# Fitting a minibinder to the strand edge of a protease

An exposed β-strand poses a double chemical problem: its backbone needs precisely aligned hydrogen-bond partners, while the greasy and polar side chains around it each need suitable neighbours. Here the strand belongs to a hydrogenase maturation protease from Caloramator, and the binder has 94 residues. All structures and binding effects come from a model's predictions, not from measurement.

Target sequence: MSTKLIAIGNKLMGDDGIALIVADKIKEKLKDMNIEVIIGETDFDFCLDFIDKEDFIILLDSTHFNIEKGSITLLPLDSLYQSKNFFFSHSLSLLHYLLIYNIKGNFIGIEVENIDFTNRLSPSLYKNLDNICNNVLKIVKYIKADI

Starting binder: DDDGSPNVIKMHTEDDEYEIEVIALNDDDESELEITVKDEDELIEKAAAAASDDDADENVVMLLLLAFAIANGMDREEYRRLVERFSEELKRRQ

In silico complex, binder last:
């Protein structure tokens, strides 16, 4: 079993790139924890090349849960399989693949506000980026301890 | 100050009931809320009661609504209506 973190998003769509930025910033610490980091962006076929069916997958993406911006949530992957596409813009195809093949894992969501109109992080997310990175690391440590 | 504490949503479904637990991952101090509900009506009543508490954490209460929406496969319109029902019930209690 290998643990892999797959970051999803688009750097050119404002806050939508938050998961990619966080993953890149913490990837050396994740390597020290024996967690491979895949910067998947929006390329489903690319992500699939790195997934074995015995892997444990941590999916990192942005969310619109209507909670405080920059909040970090942890959800079981299998709780998301009934989702009607309203919470995720980029990870749905990958999520369906993981669920169909019964690949175990978790979803980590970083709450964002608007992804339509800017090529950089909103001021509130940018100001909090270090805290967001630390909190994602805290959740990953929690996941790893629980396996 | 934004401490940005992460939240964990644990959801279990057993025989038409939803056990939903939301906790903050703080060192010693946790905001946690655990409910068991059969349906949307019961969720609204319990969530509004929890939100009416002076010590209520609004993010934790909103995450309960979200967890229920996910567990029931709600679409955006259904979720928006759920949030509206919650808001109406909360206002009624004030």
């Amino acid at each position: 079993m290998s643990t892999k973190l797959i970051a999803i998003g688009n750097k050119l769509m404002g806050d939508d790139g938050i998961a990619l930025i966080v993953a890149d910033k913490i990837k050396e610490k994740l390597k020290d924890m024996n967690i491979e980091v895949i910067i998947g962006e929006t390329d489903f076929d690319f992500c699939l090349d790195f997934i074995d069916k015995e892997d444990f997958i941590i999916l990192l993406d942005s969310t619109h849960f209507n909670i405080e911006k920059g909040s970090i949530t942890l959800l079981p992957l299998d709780s998301l399989y009934q989702s009607k596409n309203f919470f995720f813009s980029h990870s749905l195809s990958l999520l369906h693949y993981l669920l169909i093949y019964n690949i175990k894992g978790n979803f980590i969501g970083i709450e964002v506000e608007n992804i339509d109109f800017t090529n950089r992080l909103s001021p509130s997310l940018y100001k909090n980026l270090d805290n967001i990175c630390n909190n994602v690391l805290k959740i990953v440590k929690y996941i790893k301890a629980d396996i | 100050d934004d401490d940005g504490s992460p939240n964990v949503i644990k959801m279990h479904t057993e025989d038409d009931e939803y056990e939903i637990e939301v906790i903050a991952l703080n060192d010693d101090d946790e905001s946690e809320l655990e409910i068991t509900v059969k349906d949307e009506d019961e969720l609204i009543e319990k969530a509004a009661a929890a939100a009416s508490d002076d010590d209520a954490d609004e993010n934790v209460v909103m995450l309960l609504l979200l967890a229920f929406a996910i567990a029931n496969g709600m679409d955006r319109e259904e979720y928006r209506r759920l949030v509206e029902r919650f808001s109406e019930e909360l206002k009624r209690r004030q």

Initially, binder Asn7 and Ile9 pair with the target strand at Ile72 and Leu74, while the binder's second and third helices cover hydrophobic target residues, including Phe65, Ile67 and Phe86. Substitutions always refer to the binder. Each mutant is built from, and compared with, the incumbent, meaning the best design so far.

## The strand edge and its flanks

Problem: Loop residue Gly4 hydrogen-bonds through its backbone to target Asn135. Arg76, in the third helix, lies against target Phe86 and bonds to its backbone. What does G4P+R76Y do?

Solution: Predicted affinity rises sharply, and this mutant becomes the incumbent. Pro4 keeps the hydrogen bond and adds packing against target Glu68 and Ser71, while Tyr76 still rests on Phe86. Binder Asp3, Ile9 and Asn59 also gain contacts. Broader packing may explain the gain, but neither substitution can be credited alone.

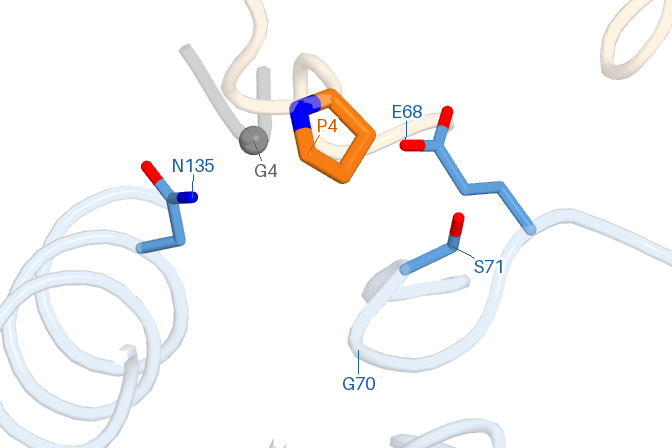
G4P beside target Glu68, Ser71 and Asn135, with the old residue gray, the new one orange and the target blue. Each close-up shows one of several predicted models, with close polar atoms joined by dashes; the description keeps to bonds found in a majority of the models.

Problem: Ile9, in the first strand, pairs with target Leu74 and touches Thr73 and Leu75. Glu30, in the third strand, grazes target Tyr142. How does I9R+E30D fare?

Solution: It underperforms badly in silico, and the model cannot place it reliably. A long, charged side chain plausibly disturbs the packing beside the paired strands.

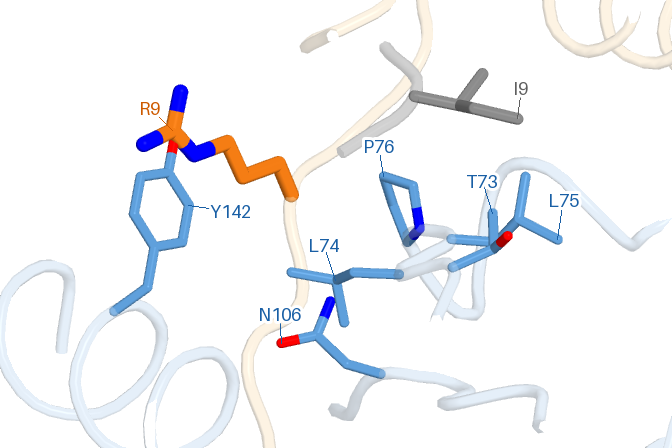
I9R, overlaid on the earlier pose, near target Thr73, Leu74 and Leu75.

Problem: Loop residue Asp2 brushes target Glu68. Asn59, in the second helix, touches target Ile67 and hydrogen-bonds to Ser71 and the Glu68 backbone. What follows from D2L+N59P?

Solution: Predicted affinity falls steeply. The binder shifts, neither new residue holds a contact, and binder Asp3, Met62 and Leu63 lose interactions. Proline lacks asparagine's side-chain amide and may also distort the helix.

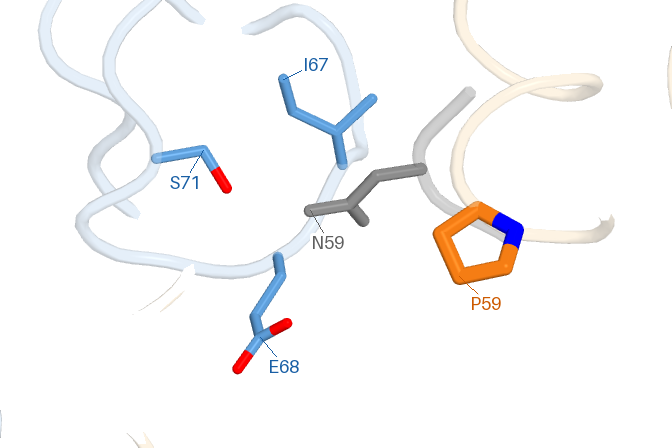
N59P with target Ile67, Glu68 and Ser71.

## The N-terminal loop and the helices

Problem: Pro4 contacts target Glu68, Ser71 and Asn135, while Ile70, in the second helix, leans on target Leu80. What happens with P4G+I70M?

Solution: The mutant is much less likely to bind, by the model, and no dependable arrangement emerges. Glycine leaves no side chain to meet target Glu68, though flexible methionine could also contribute.

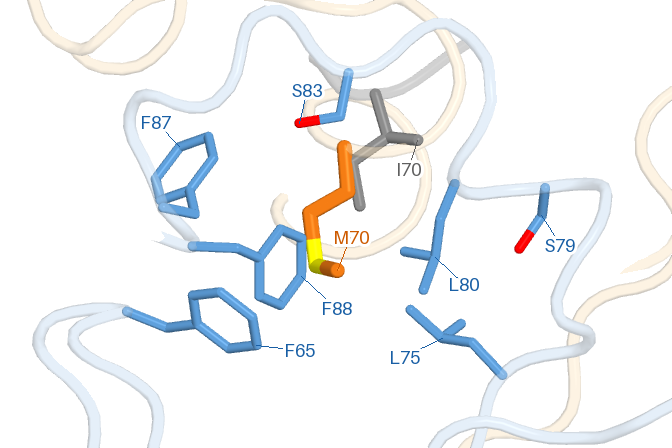
I70M among target Phe65, Leu80, Ser83 and Phe87.

Problem: Loop residue Pro6 nestles among target Ile72, Asn135, Lys138 and Ile139. Leu63, in the second helix, covers target Ile67 and Thr73. How does P6E+L63I compare?

Solution: Predicted affinity decreases greatly, and the binder's placement is uncertain. Glutamate would bring charge into a partly greasy niche, and β-branched isoleucine may suit the helix less well.

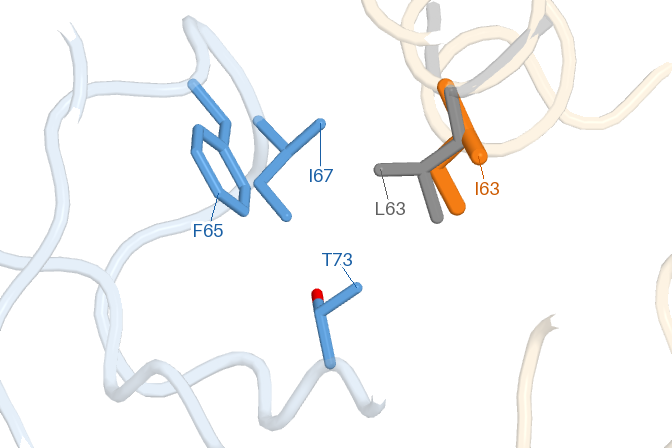
L63I, superimposed on the earlier pose, with target Phe65, Ile67 and Thr73.

## Around target Tyr142 and the Phe86 loop

Problem: Leu25, in the second strand, rests on target Tyr142, and binder Tyr76 on target Phe86. What does L25R+Y76H change?

Solution: This mutant strongly underperforms in silico and yields no trustworthy complex. Both substitutions put more polar groups against aromatic rings, which may weaken hydrophobic packing.

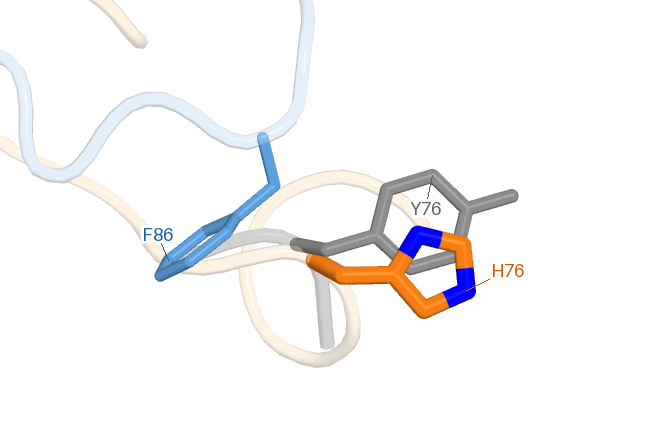
Y76H, laid onto the earlier pose, beside target Phe86.

Problem: Val8, in the first strand, touches target Leu74 and Tyr142. Loop residue Gly73 skims target Gln82 and Lys84. What is the effect of V8F+G73D?

Solution: Predicted affinity falls a long way. Phe8 keeps Leu74 but trades Tyr142 for target Pro76, and Asp73 hydrogen-bonds to the Lys84 backbone. Binder Ile70 gains a contact, while Pro4, Pro6 and Leu63 lose packing, suggesting that the larger residues unsettle the overall fit.

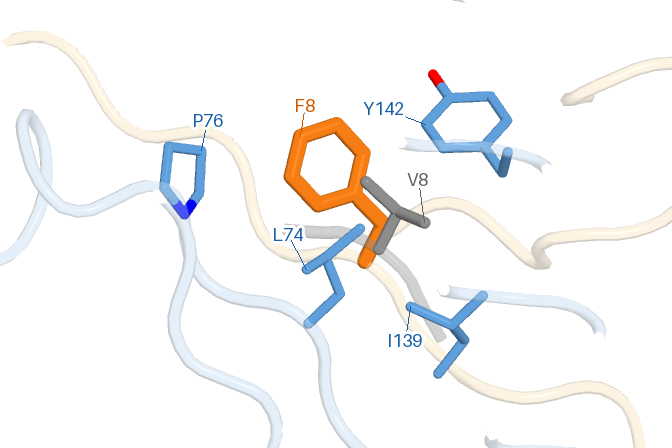
V8F with target Leu74, Pro76, Ile139 and Tyr142.

Problem: In the binder's loops, Ser5 lightly contacts target Ile72, and Asp27 forms a salt bridge with target Lys138. Where does S5R+D27Q lead?

Solution: By the model, binding becomes far less likely. Neither new residue engages the target consistently. Binder Pro4 loses target Glu68, and Pro6 loses Ile72 and Lys138, so a disturbed N-terminal loop may matter more than the missing salt bridge.

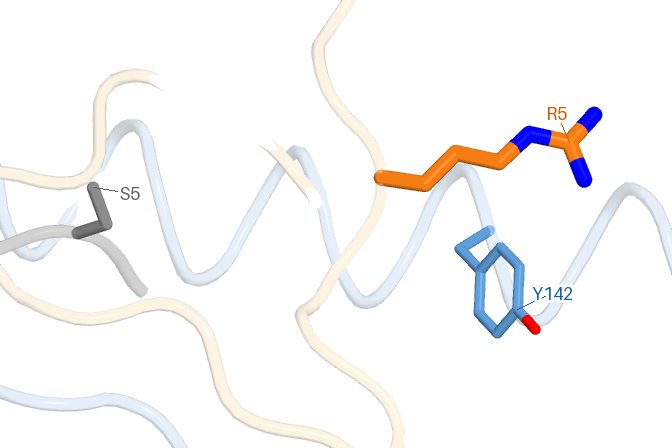
S5R and target Tyr142, with the old binder laid onto the new pose.

Problem: Lys10, in the first strand, now only grazes target Tyr142, as binder Gly73 does target Gln82 and Lys84. How does K10G+G73D perform?

Solution: Predicted affinity decreases. Gly10 makes no lasting contact. Asp73 gains a salt bridge to Lys84 and binder Ile70 reaches target Phe87, but Asn59 and Leu63 lose packing on target Ile67 and Thr73, respectively. Glycine may loosen the strand, or aspartate may tug the helix out of position.

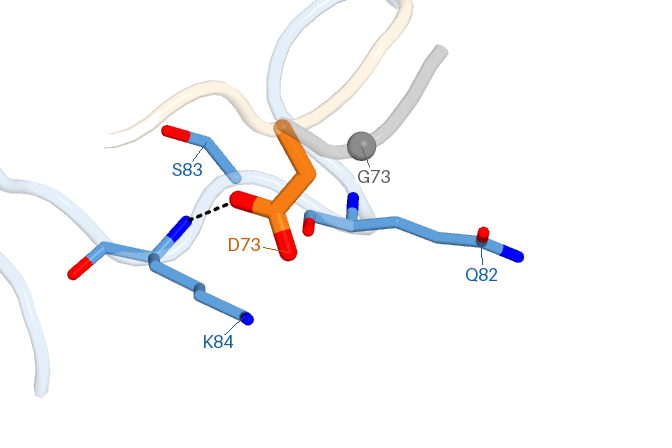
G73D next to target Gln82, Ser83 and Lys84.

Problem: Ile23, in the second strand, just reaches target Tyr142, and binder Tyr76 lies against target Phe86. What comes of I23Y+Y76L?

Solution: It underperforms by a wide margin in silico, without a reliable binding geometry. Losing the ring at 76 or crowding position 23 could be responsible.

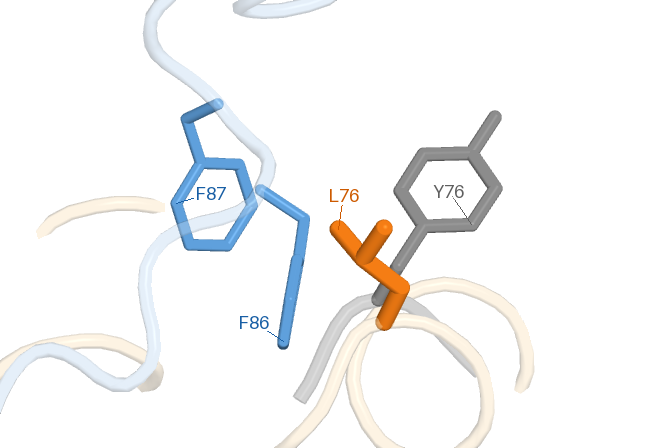
Y76L, overlaid on the earlier pose, with target Phe86 and Phe87.

Problem: Leu25 touches target Tyr142, while binder Asn59 meets target Ile67, Glu68 and Ser71. What does L25Y+N59D do?

Solution: Predicted affinity falls heavily, and the model finds no convincing placement. Aspartate's side chain cannot donate a hydrogen bond to a backbone carbonyl as asparagine's can. That is one possible cause, and tyrosine's bulk is another.

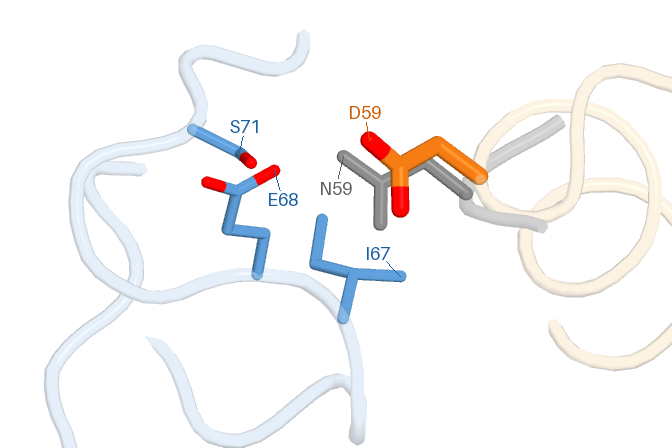
N59D, superimposed on the earlier pose, near target Ile67, Glu68 and Ser71.

## The first strand and the periphery

Problem: Loop residue Asp3 touches and hydrogen-bonds to target Asn131. Binder Ile9 pairs with target Leu74 and contacts Thr73 and Leu75. How does D3P+I9V fare?

Solution: Predicted affinity increases, making this the incumbent. Pro3 lies against target Asn128 and Asn131, and Val9 retains the strand pairing and Leu75. Binder Ile70 and Tyr79 pick up target Phe87 and Phe86, respectively, while Asp75 loses Phe86. Proline may steady the loop while valine preserves a strand-friendly shape, but their effects are not separated.

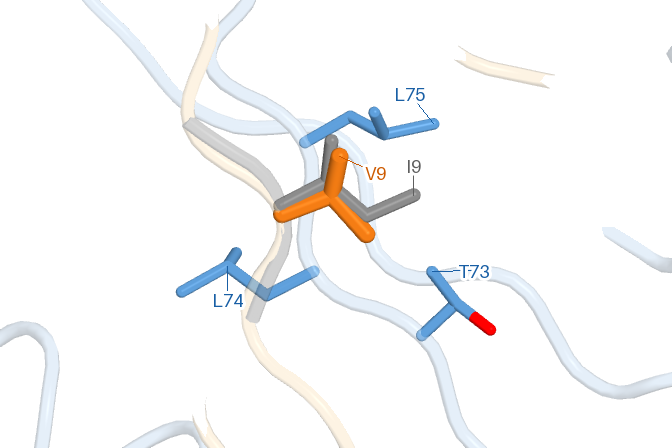
I9V alongside target Thr73, Leu74 and Leu75.

Problem: Neither Glu21, in the second strand, nor Glu58, in the second helix, consistently touches the target. What happens with E21T+E58R?

Solution: The mutant outperforms the incumbent in silico and replaces it. Both positions still lack stable contacts, although binder Leu25 gains a backbone hydrogen bond to target Lys138. Local contacts do not explain the improvement.

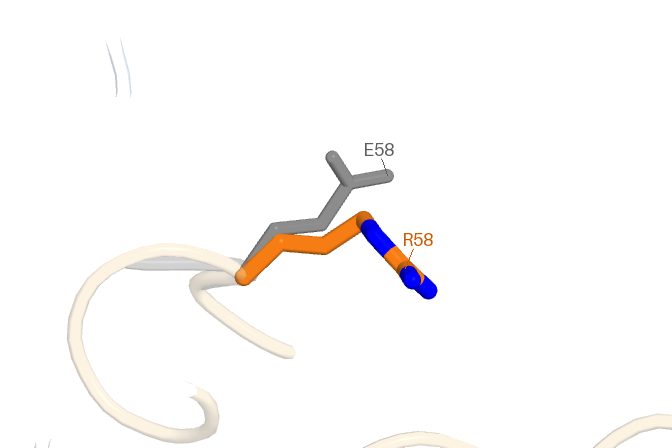
E58R, with no target residue near enough to draw.

Problem: Asp2 now brushes target Asn131, and binder Pro4 contacts target Glu68, Ser71 and Asn135. How does D2S+P4K compare?

Solution: Predicted affinity holds about level, so the incumbent stays. Ser2 has no regular partner, and Lys4 keeps only the Glu68 packing. A side chain reaching Glu68 may therefore matter more than proline itself.

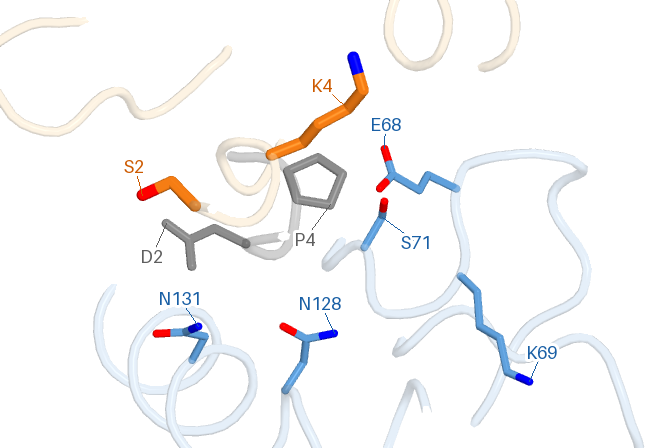
P4K and D2S with target Glu68, Ser71, Asn128 and Asn131.

Problem: Terminal Asp1 skims target Asn128, and binder Asp27 pairs its charge with target Lys138. What follows from D1R+D27Y?

Solution: The mutant is about as likely to bind, by the model, and is not kept. Arg1 finds no stable partner, Tyr27 only grazes Lys138, and binder Pro6 loses that lysine. The salt bridge appears dispensable here.

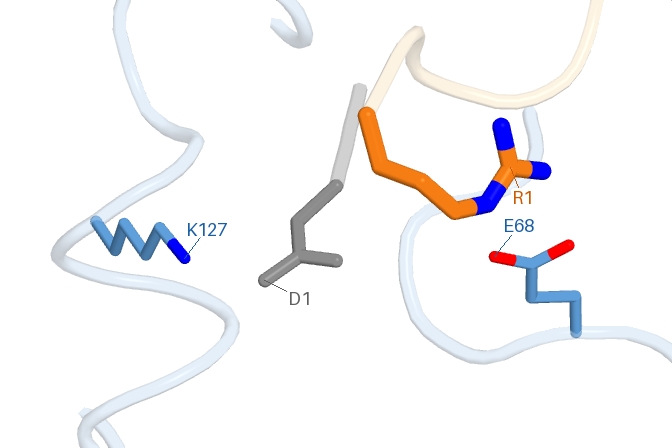
D1R with target Glu68 and Lys127.

Problem: Asp1 lightly touches target Asn128, and the backbone of binder Gly73 now hydrogen-bonds to target Gln82. What does D1E+G73I do?

Solution: Predicted affinity is essentially unchanged, and the incumbent remains. Glu1 brushes target Lys127 and Asn128, while Ile73 rests against Gln82, perhaps offsetting the lost hydrogen bond.

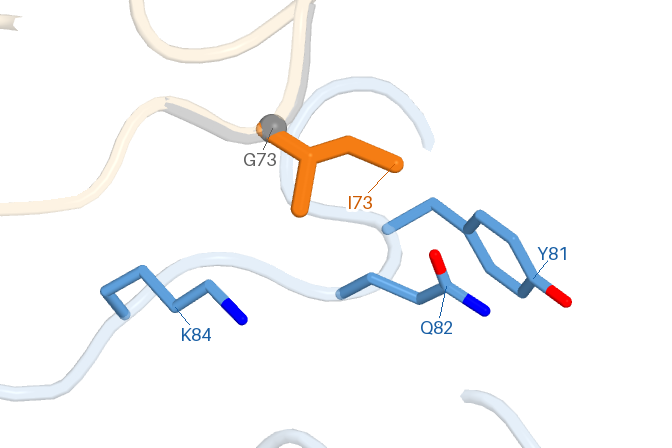
G73I beside target Tyr81, Gln82 and Lys84.

## The whole interface

The best design carries D3P+G4P+I9V+E21T+E58R+R76Y. It far outperforms the starting binder in silico, with a confidently modelled interface.

Its sequence: DDPPSPNVVKMHTEDDEYEITVIALNDDDESELEITVKDEDELIEKAAAAASDDDADRNVVMLLLLAFAIANGMDYEEYRRLVERFSEELKRRQ

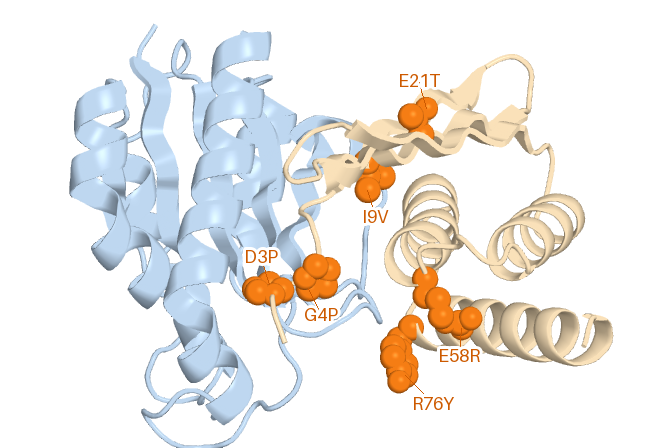
The final complex, with the target pale blue, the binder pale orange and side chains that differ from the start as orange spheres.

The predictions favor a binder strand whose positions 7 and 9 pair with target Ile72 and Leu74, with compact hydrophobic side chains at 8 and 9. Ahead of it, they favor prolines at 3 and 6 and a side chain at 4 that reaches target Glu68. Binder Leu25 covers target Tyr142.

On the binder's helices, the favored pattern is a hydrogen-bonding amide at 59, hydrophobic residues at 62, 63, 66 and 70, and Tyr79 against target Phe86 and Phe87. Tyr76 is retained, although it is not a main contact in the final complex. Binder positions 1, 2 and 27 appear more permissive.

Because the substitutions come in pairs, individual warnings remain inferences. The predictions argue against charge at binder positions 6, 9 and 25, arginine at 5, large rings at 8, 23 and 25, glycine at 4 and 10, aspartate at 73, and replacing Asn59 or Tyr76.